Scientist: A tryptophan sits in a target loop beside an aspartate, at a site otherwise rich in hydrophobic side chains. The target is an O-methyltransferase from leotiomyceta, and the binder is a two-helix minibinder of 64 residues.

Target sequence: MLTVYPNEVLEVGVYVGLSSLVWSTAVGPEGKITGLEFDSNFAKLAEEAFEKYGVKNVEVVVGDALETLPALTPTEPYDMIFIDAQKRGYPKYLETILKCSQPGSQNRLLRPGGLIIGDNTLRCGFVADDSEDNPWRQYNWGEHRREYWKSEDITSLRAYNDAILKSDRLENWLCPLWDGVNITRLLD

Starting binder: MRKKLSKEEKLKILKFMMELFEDFKEYKKKKIKKNGGGDSDEFLDDLEKEFFKAIFIFYFVFFL

Co-folded model of the target and the binder:
Amino acid sequence: MLTVYPNEVLEVGVYVGLSSLVWSTAVGPEGKITGLEFDSNFAKLAEEAFEKYGVKNVEVVVGDALETLPALTPTEPYDMIFIDAQKRGYPKYLETILKCSQPGSQNRLLRPGGLIIGDNTLRCGFVADDSEDNPWRQYNWGEHRREYWKSEDITSLRAYNDAILKSDRLENWLCPLWDGVNITRLLD
Amino acid sequence: MRKKLSKEEKLKILKFMMELFEDFKEYKKKKIKKNGGGDSDEFLDDLEKEFFKAIFIFYFVFFL
């Protein structure tokens, strides 16, 4: 099933650069990581970490991924696209990846058989059940995570997962670990 | 394409990543704490979850 070792990885959402360091180490120096990050301060923090650890195969593109993602023109399609950015953007990120990854197109974003990894796709089960029966509805999240079950994010994540299930171009496994990881393969 | 790795080579990479992650946590704690306010325990907890998730993706999805 998964027979291709990834060399080219796209990450939507870089934050402070931890996952980028993991991807860089795993693909090795011959591989490449591209990161899309909205916040120039986080991008700077990530790039400082790359310099500290001698990482040279990561490029960070600063801007809104709704704009920077469709603007990418990779010479080699990515083997994996990891999405961990604003949840309200997930359906559009998926739409863009599919549109820009048509069979036979030049500069396609994702290769046939490549993976789309959607992070935080279950939100403590709220994506499946946001009723008062969900035990996490009564949980005290503290102030910084109070928006964790915000209805706009839940609606967007549900739309993302539903679009994957409805597409004839995709197959997936929604892994329930952590806060949900939707592991999706592009068939064509 | 990166060539296939032996199990010993994969374990060496994992050990290196674990050591790098411990150093990264301390490095970022110093850089972020100069804001003077954020709850570093929640930040470090989030980093730890992201690290092990990334390890899972590479070891269970690509290395198996």
């Amino acid at each position: 099933m998964l027979t291709v070792y990834p060399n080219e990885v796209l990450e939507v959402g870089v934050y402070v650069g931890l996952s980028s360091l993991v991807w860089s180490t795993a693909v090795g120096p011959e591989g490449k990581i591209t990161g899309l990050e909205f916040d120039s301060n986080f991008a700077k923090l990530a790039e400082e970490a790359f310099e500290k650890y001698g990482v040279k195969n990561v490029e960070v593109v600063v801007g809104d991924a709704l704009e920077t993602l469709p603007a990418l023109t990779p010479t080699e399609p990515y083997d994996m696209i990891f999405i961990d950015a604003q949840k309200r953007g997930y359906p559009k990120y998926l739409e863009t990846i599919l549109k820009c990854s048509q069979p036979g197109s030049q500069n396609r974003l994702l290769r046939p058989g490549g993976l789309i990894i959607g992070d935080n796709t279950l939100r403590c089960g709220f994506v499946a059940d946001d009723s008062e029966d969900n035990p996490w509805r009564q949980y005290n999240w503290g102030e910084h995570r109070r928006e964790y079950w915000k209805s706009e994010d839940i609606t967007s994540l549900r739309a993302y997962n539903d679009a994957i299930l409805k597409s004839d171009r995709l197959e997936n496994w929604l892994c329930p670990l952590w806060d949900g990881v939707n592991i999706t393969r592009l068939l064509d | 394409m990166r060539k296939k790795l032996s199990k010993e080579e994969k374990l060496k990479i994992l050990k290196f990543m674990m050591e790098l992650f411990e150093d990264f946590k301390e490095y970022k704690k110093k850089k972020i704490k100069k804001n003077g306010g954020g709850d570093s325990d929640e930040f470090l907890d989030d980093l730890e979850k992201e690290f092990f998730k990334a390890i899972f993706i590479f070891y269970f999805v690509f290395f198996l």

Colleague: That tryptophan is the target's Trp178. Every structure and binding outcome here is computed, not measured.

Scientist: Binder Lys49, on the second helix, lies near the like-charged target Arg145. What is the expected outcome of K49M?

Colleague: Probably unchanged binding. Methionine removes that charge and rests against target Trp178, to no evident benefit. We keep the starting design.

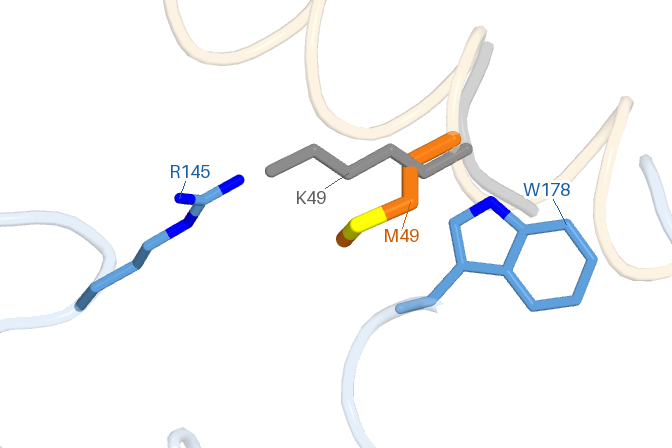
K49M near target Arg145 and Trp178, with the old side chain gray, the new one orange and target residues blue. In every panel, a dashed line is a polar contact in that particular model; the text counts only contacts that most of the models share.

Scientist: Binder Ala54, on the same helix, touches target Val22 and Trp23. Does A54L hold on as well?

Colleague: Yes, and even better, by prediction. Leucine keeps both contacts and also reaches target Leu18, Ser19 and Phe82, apparently filling space that alanine leaves empty. This becomes the working design.

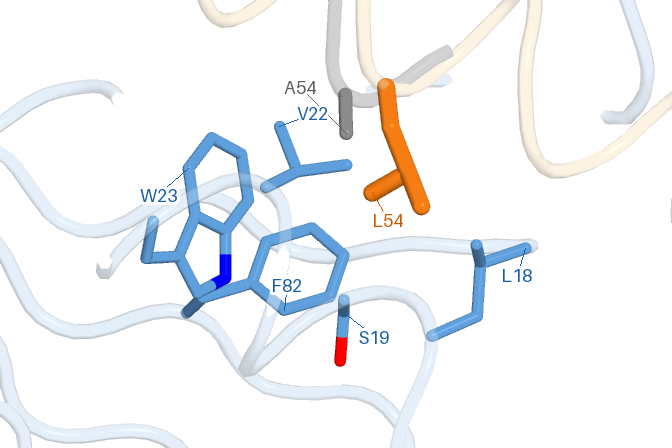
A54L with target Leu18, Ser19, Val22, Trp23 and Phe82.

Scientist: Binder Lys53 forms a salt bridge with target Asp119 and lies against Trp178 and Val181. Is K53W worth pursuing?

Colleague: No, it is predicted to bind worse. Tryptophan hydrogen-bonds to Asp119 and touches target Leu177, Trp178 and Val181, but that likely cannot make up for the lost charge pair. Lysine stays.

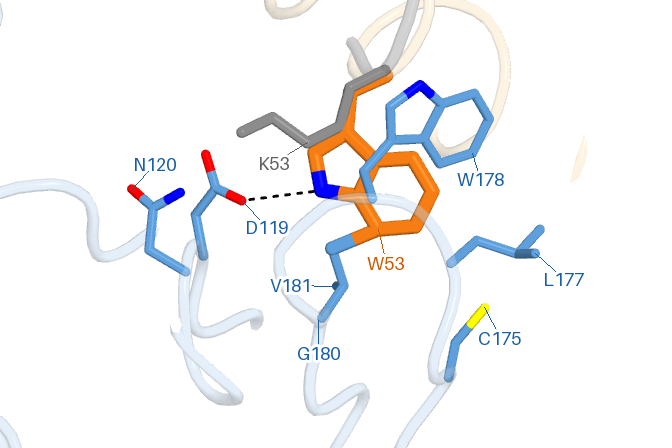
K53W with target Asp119, Leu177, Trp178 and Val181.

Scientist: On the first helix, binder Asp23 pairs with target Lys52 and hydrogen-bonds to Tyr53. Should D23V go into affinity maturation?

Colleague: No; it seems to undermine predicted binding severely, and no reliable pose emerges. Valine's side chain can make neither polar interaction, and its branched shape suits helices poorly, so either may contribute.

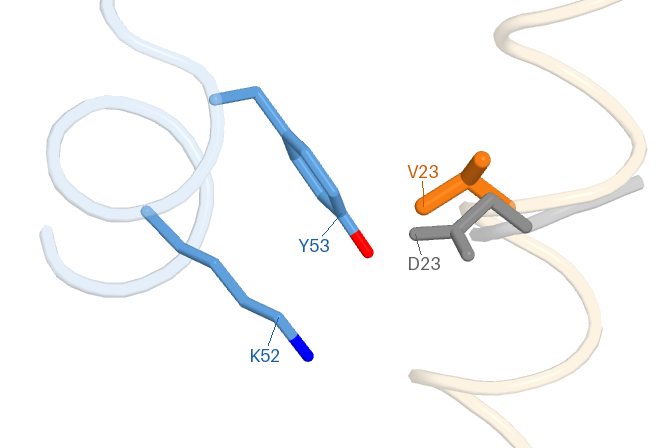
D23V with target Lys52 and Tyr53.

Scientist: Binder Phe58, on the second helix, rests on target Ala26. Gain, loss or no change from F58L?

Colleague: No predicted change. Leucine only grazes target Val22, Trp23 and Ala26, suggesting the ring is dispensable. With nothing gained, we retain phenylalanine.

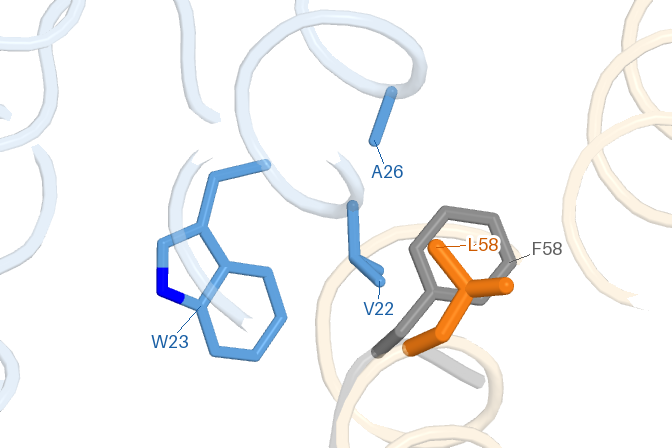
F58L with target Val22, Trp23 and Ala26.

Scientist: Binder Glu42 touches target His144, Phe51 touches Leu18 and Val22, and Ile57 touches Trp23, Ile117 and Val181. What should we expect from E42D+F51L+I57T?

Colleague: Probably much diminished binding, with no dependable model of the complex. Shrinking two hydrophobic residues and making one polar could weaken the central packing, but no single edit can be blamed.

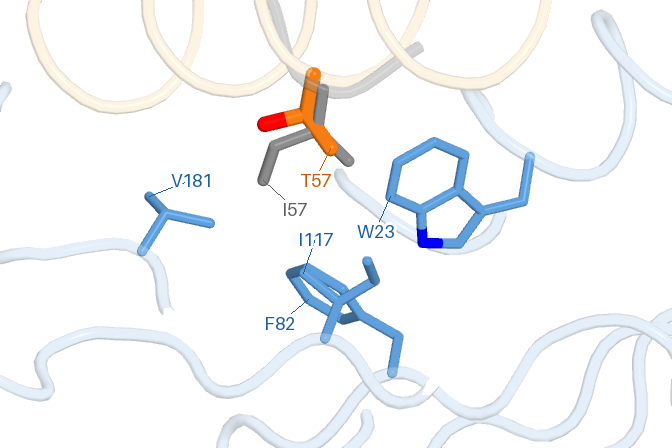
I57T with target Trp23, Phe82, Ile117 and Val181.

Scientist: Near the binder's C-terminus, Phe62 contacts target Trp23, Ala26, Val27 and Met80. Does F62M hold on as well?

Colleague: No, it holds on less well in the prediction. Methionine keeps Ala26 but shifts toward target Tyr5 and Pro6. A broad hydrophobic ring probably fills this spot better, so Phe62 stays.

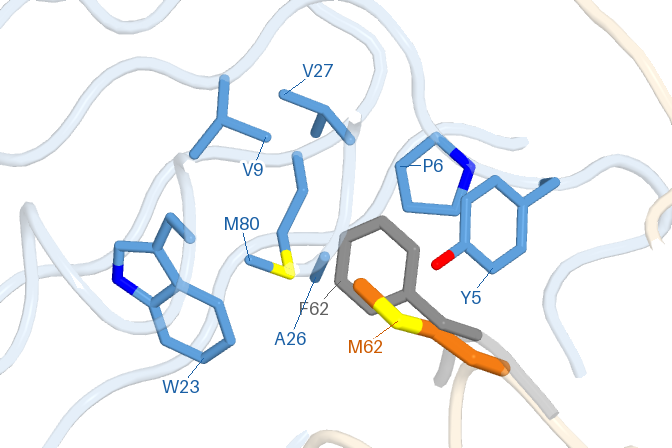
F62M with target Tyr5, Pro6, Trp23, Ala26, Val27 and Met80.

Scientist: Binder Lys3, in the opening loop, has no steady contact. Tyr27, on the first helix, lies against target Ala49 and Lys52, and Phe62 sits as before. Is K3Q+Y27M+F62H worth pursuing?

Colleague: No, it is predicted to bind far worse, and its placement is uncertain. Losing one ring and making another polar may both hurt, though their effects cannot be separated.

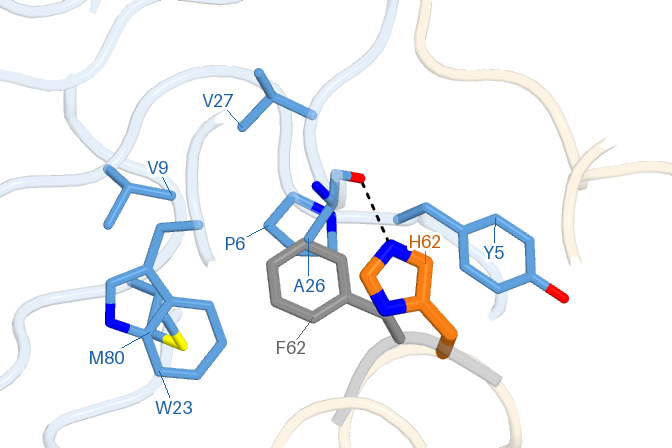
F62H with target Trp23, Ala26, Val27 and Met80.

Scientist: Binder Leu47, on the second helix, just brushes target Val16 and Leu18. Should L47W go into affinity maturation?

Colleague: No; it seems to weaken predicted binding. Tryptophan does settle against Leu18, but binder Met17 loses target Thr25 and Ala26, and binder Lys28 loses Val16. The bulk may displace the first helix.

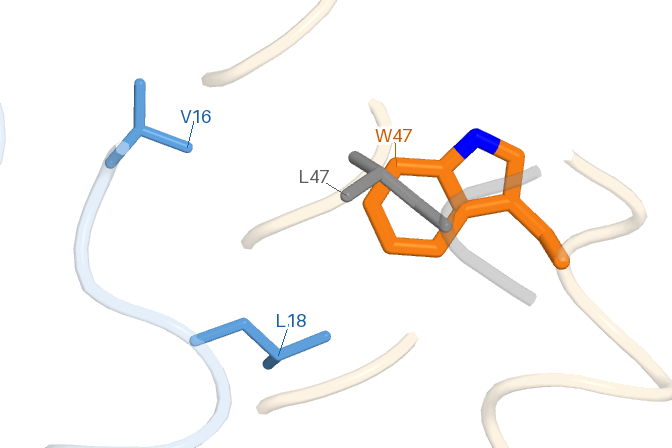
L47W with target Val16 and Leu18.

Scientist: Binder Phe24, on that first helix, touches target Val16, Leu18, Leu21 and Tyr53, and its backbone hydrogen-bonds to Tyr53. Gain, loss or no change from F24L?

Colleague: A large predicted loss, leaving no trustworthy pose. Hydrophobicity alone seems insufficient; this patch probably needs the ring's size and shape.

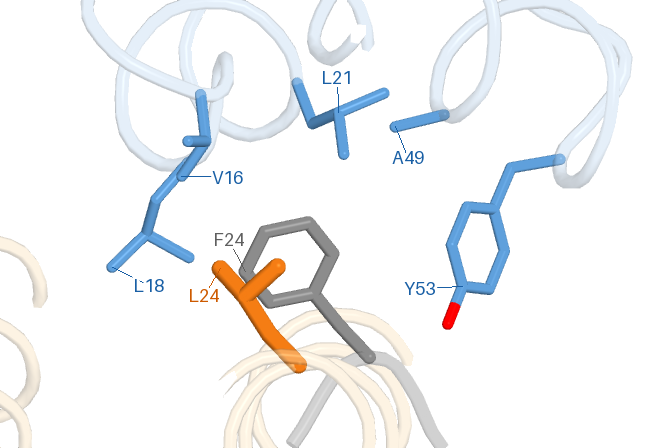
F24L with target Val16, Leu18, Leu21 and Tyr53.

Scientist: Binder Lys4, in the opening loop, has no lasting contact, while Lys49 and Phe52 on the second helix only skim target Trp178. What is the expected outcome of K4L+K49M+F52S?

Colleague: Probably much improved binding, and this becomes the working design. Met49 lies against Trp178, Ser52 hydrogen-bonds to it, and Leu4 grazes target Thr3. Binder Arg2 also gains a salt bridge with target Asp79, though it nears the like-charged Arg111. A better fit around Trp178 may help, but K49M alone was neutral earlier, and neither other edit is isolated.

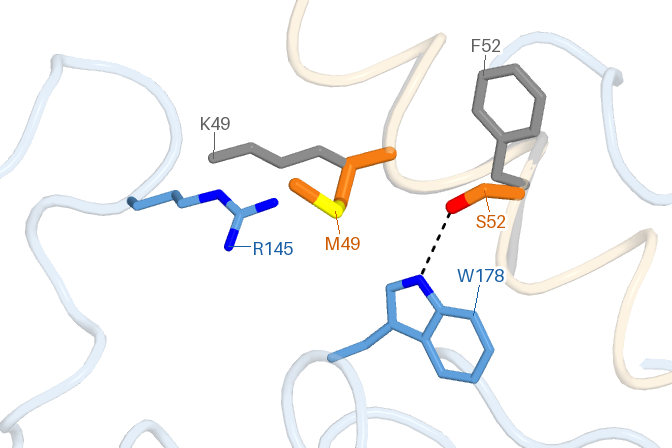
K49M and F52S with target Arg145 and Trp178.

Scientist: Binder Leu5 touches target Tyr5, Phe58 touches Ala26, and Val61 touches Met80 and Leu115. Does L5K+F58M+V61G hold on as well?

Colleague: No, it is modelled to hold on less well, so we drop it. Lys5 still meets Tyr5, and Met58 reaches target Val22 and Ala26, but Gly61 scarcely contacts Pro6 and Leu115. Glycine removes packing and can loosen a helix, making it a plausible but unproven cause.

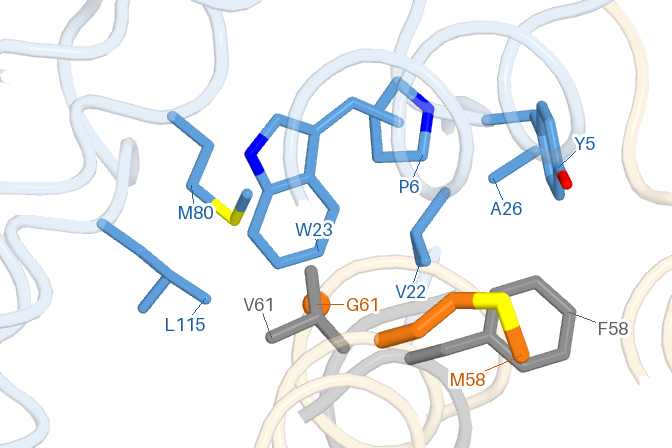
V61G and F58M with target Pro6, Val22, Ala26, Met80 and Leu115.

Scientist: Binder Tyr27 still lies against target Ala49 and Lys52. Is Y27K worth pursuing?

Colleague: No, predicted binding is far worse, with no convincing pose. Lysine would put a positive charge beside Lys52. The earlier combination containing Y27M also fared badly, so losing the ring may be the shared problem.

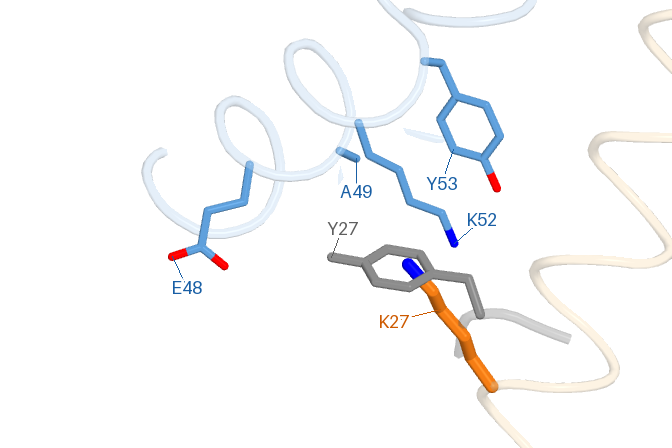
Y27K with target Glu48, Ala49, Lys52 and Tyr53.

Scientist: In the working design, binder Phe24 contacts target Leu18 and Leu21 and keeps its backbone bond to Tyr53. Should F24Q go into affinity maturation?

Colleague: No; it seems to undermine predicted binding badly. Glutamine finds no steady partner, and binder Phe21, Tyr27 and Lys31 lose contacts too. Together with F24L, this suggests the ring anchors the first helix.

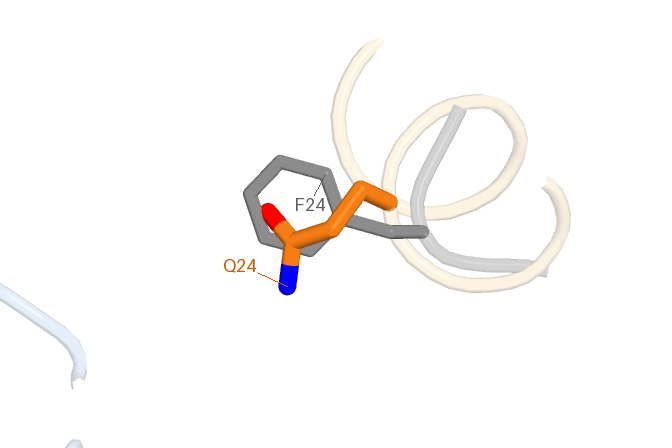
F24Q with the previous binder overlaid on the new pose, where no target residue is near enough to be drawn.

Scientist: Binder Met49 rests against target Trp178. Gain, loss or no change from M49E?

Colleague: No computed change. Glutamate hardly touches Trp178. Positive, neutral and negative side chains all seem tolerated here, and methionine stays.

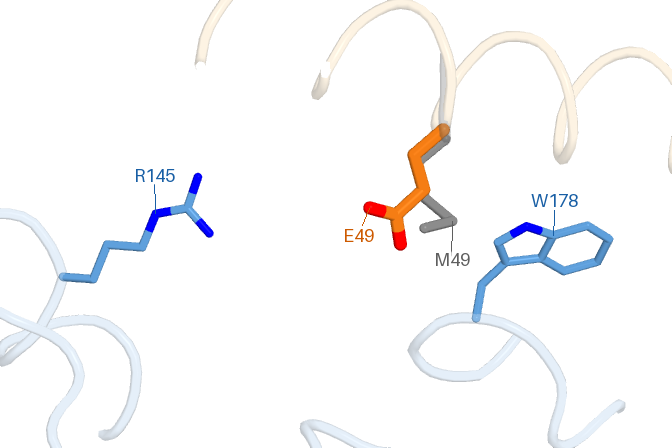
M49E with target Arg145 and Trp178.

Scientist: Its neighbor, binder Glu50, touches target Leu18 and lies near Asp84 and Asp119. What is the expected outcome of E50L?

Colleague: Probably improved binding, so we keep it. Leucine retains the Leu18 contact and likely relieves repulsion from the two aspartates. Binder Leu47 now also presses on Leu18, while Ser52 trades its hydrogen bond to Trp178 for simple contact.

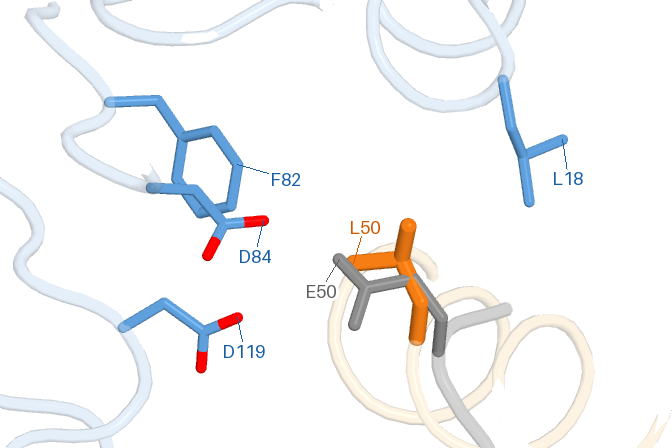
E50L with target Leu18, Phe82, Asp84 and Asp119.

Scientist: Which design is best overall?

Colleague: That one, carrying K4L+K49M+E50L+F52S+A54L. It is predicted to bind far better than the start, with a confidently modelled interface.

Final binder: MRKLLSKEEKLKILKFMMELFEDFKEYKKKKIKKNGGGDSDEFLDDLEMLFSKLIFIFYFVFFL

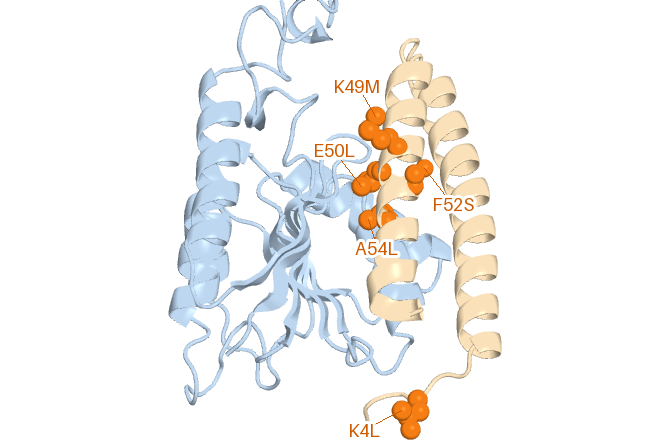
The final complex, with the target pale blue, the binder pale orange and side chains that differ from the start as orange spheres.

Scientist: So what does this target want from a binder?

Colleague: The predictions favor close hydrophobic packing along the target helix bearing Leu18, Leu21, Val22 and Trp23. On the binder, that means a phenylalanine ring at 24, leucine at 54 and an uncharged residue such as leucine at 50. They also favor the binder's aromatic Tyr27 against target Ala49 and Lys52, and its Phe62 against Trp23 and Met80. Binder Phe51, Ile57 and Val61 look worth preserving, though they are only edited in combinations.

Two polar binder residues appear important: Asp23, hydrogen-bonded to target Tyr53, and Lys53, paired with target Asp119 and Asp179. Leu4 and Ser52 are favored as part of a set, while position 49 is permissive and 58 accepts leucine. The predictions argue against negative charge beside target Asp84 and Asp119, tryptophan at binder positions 47 or 53, and replacing the rings at 24, 27 and 62.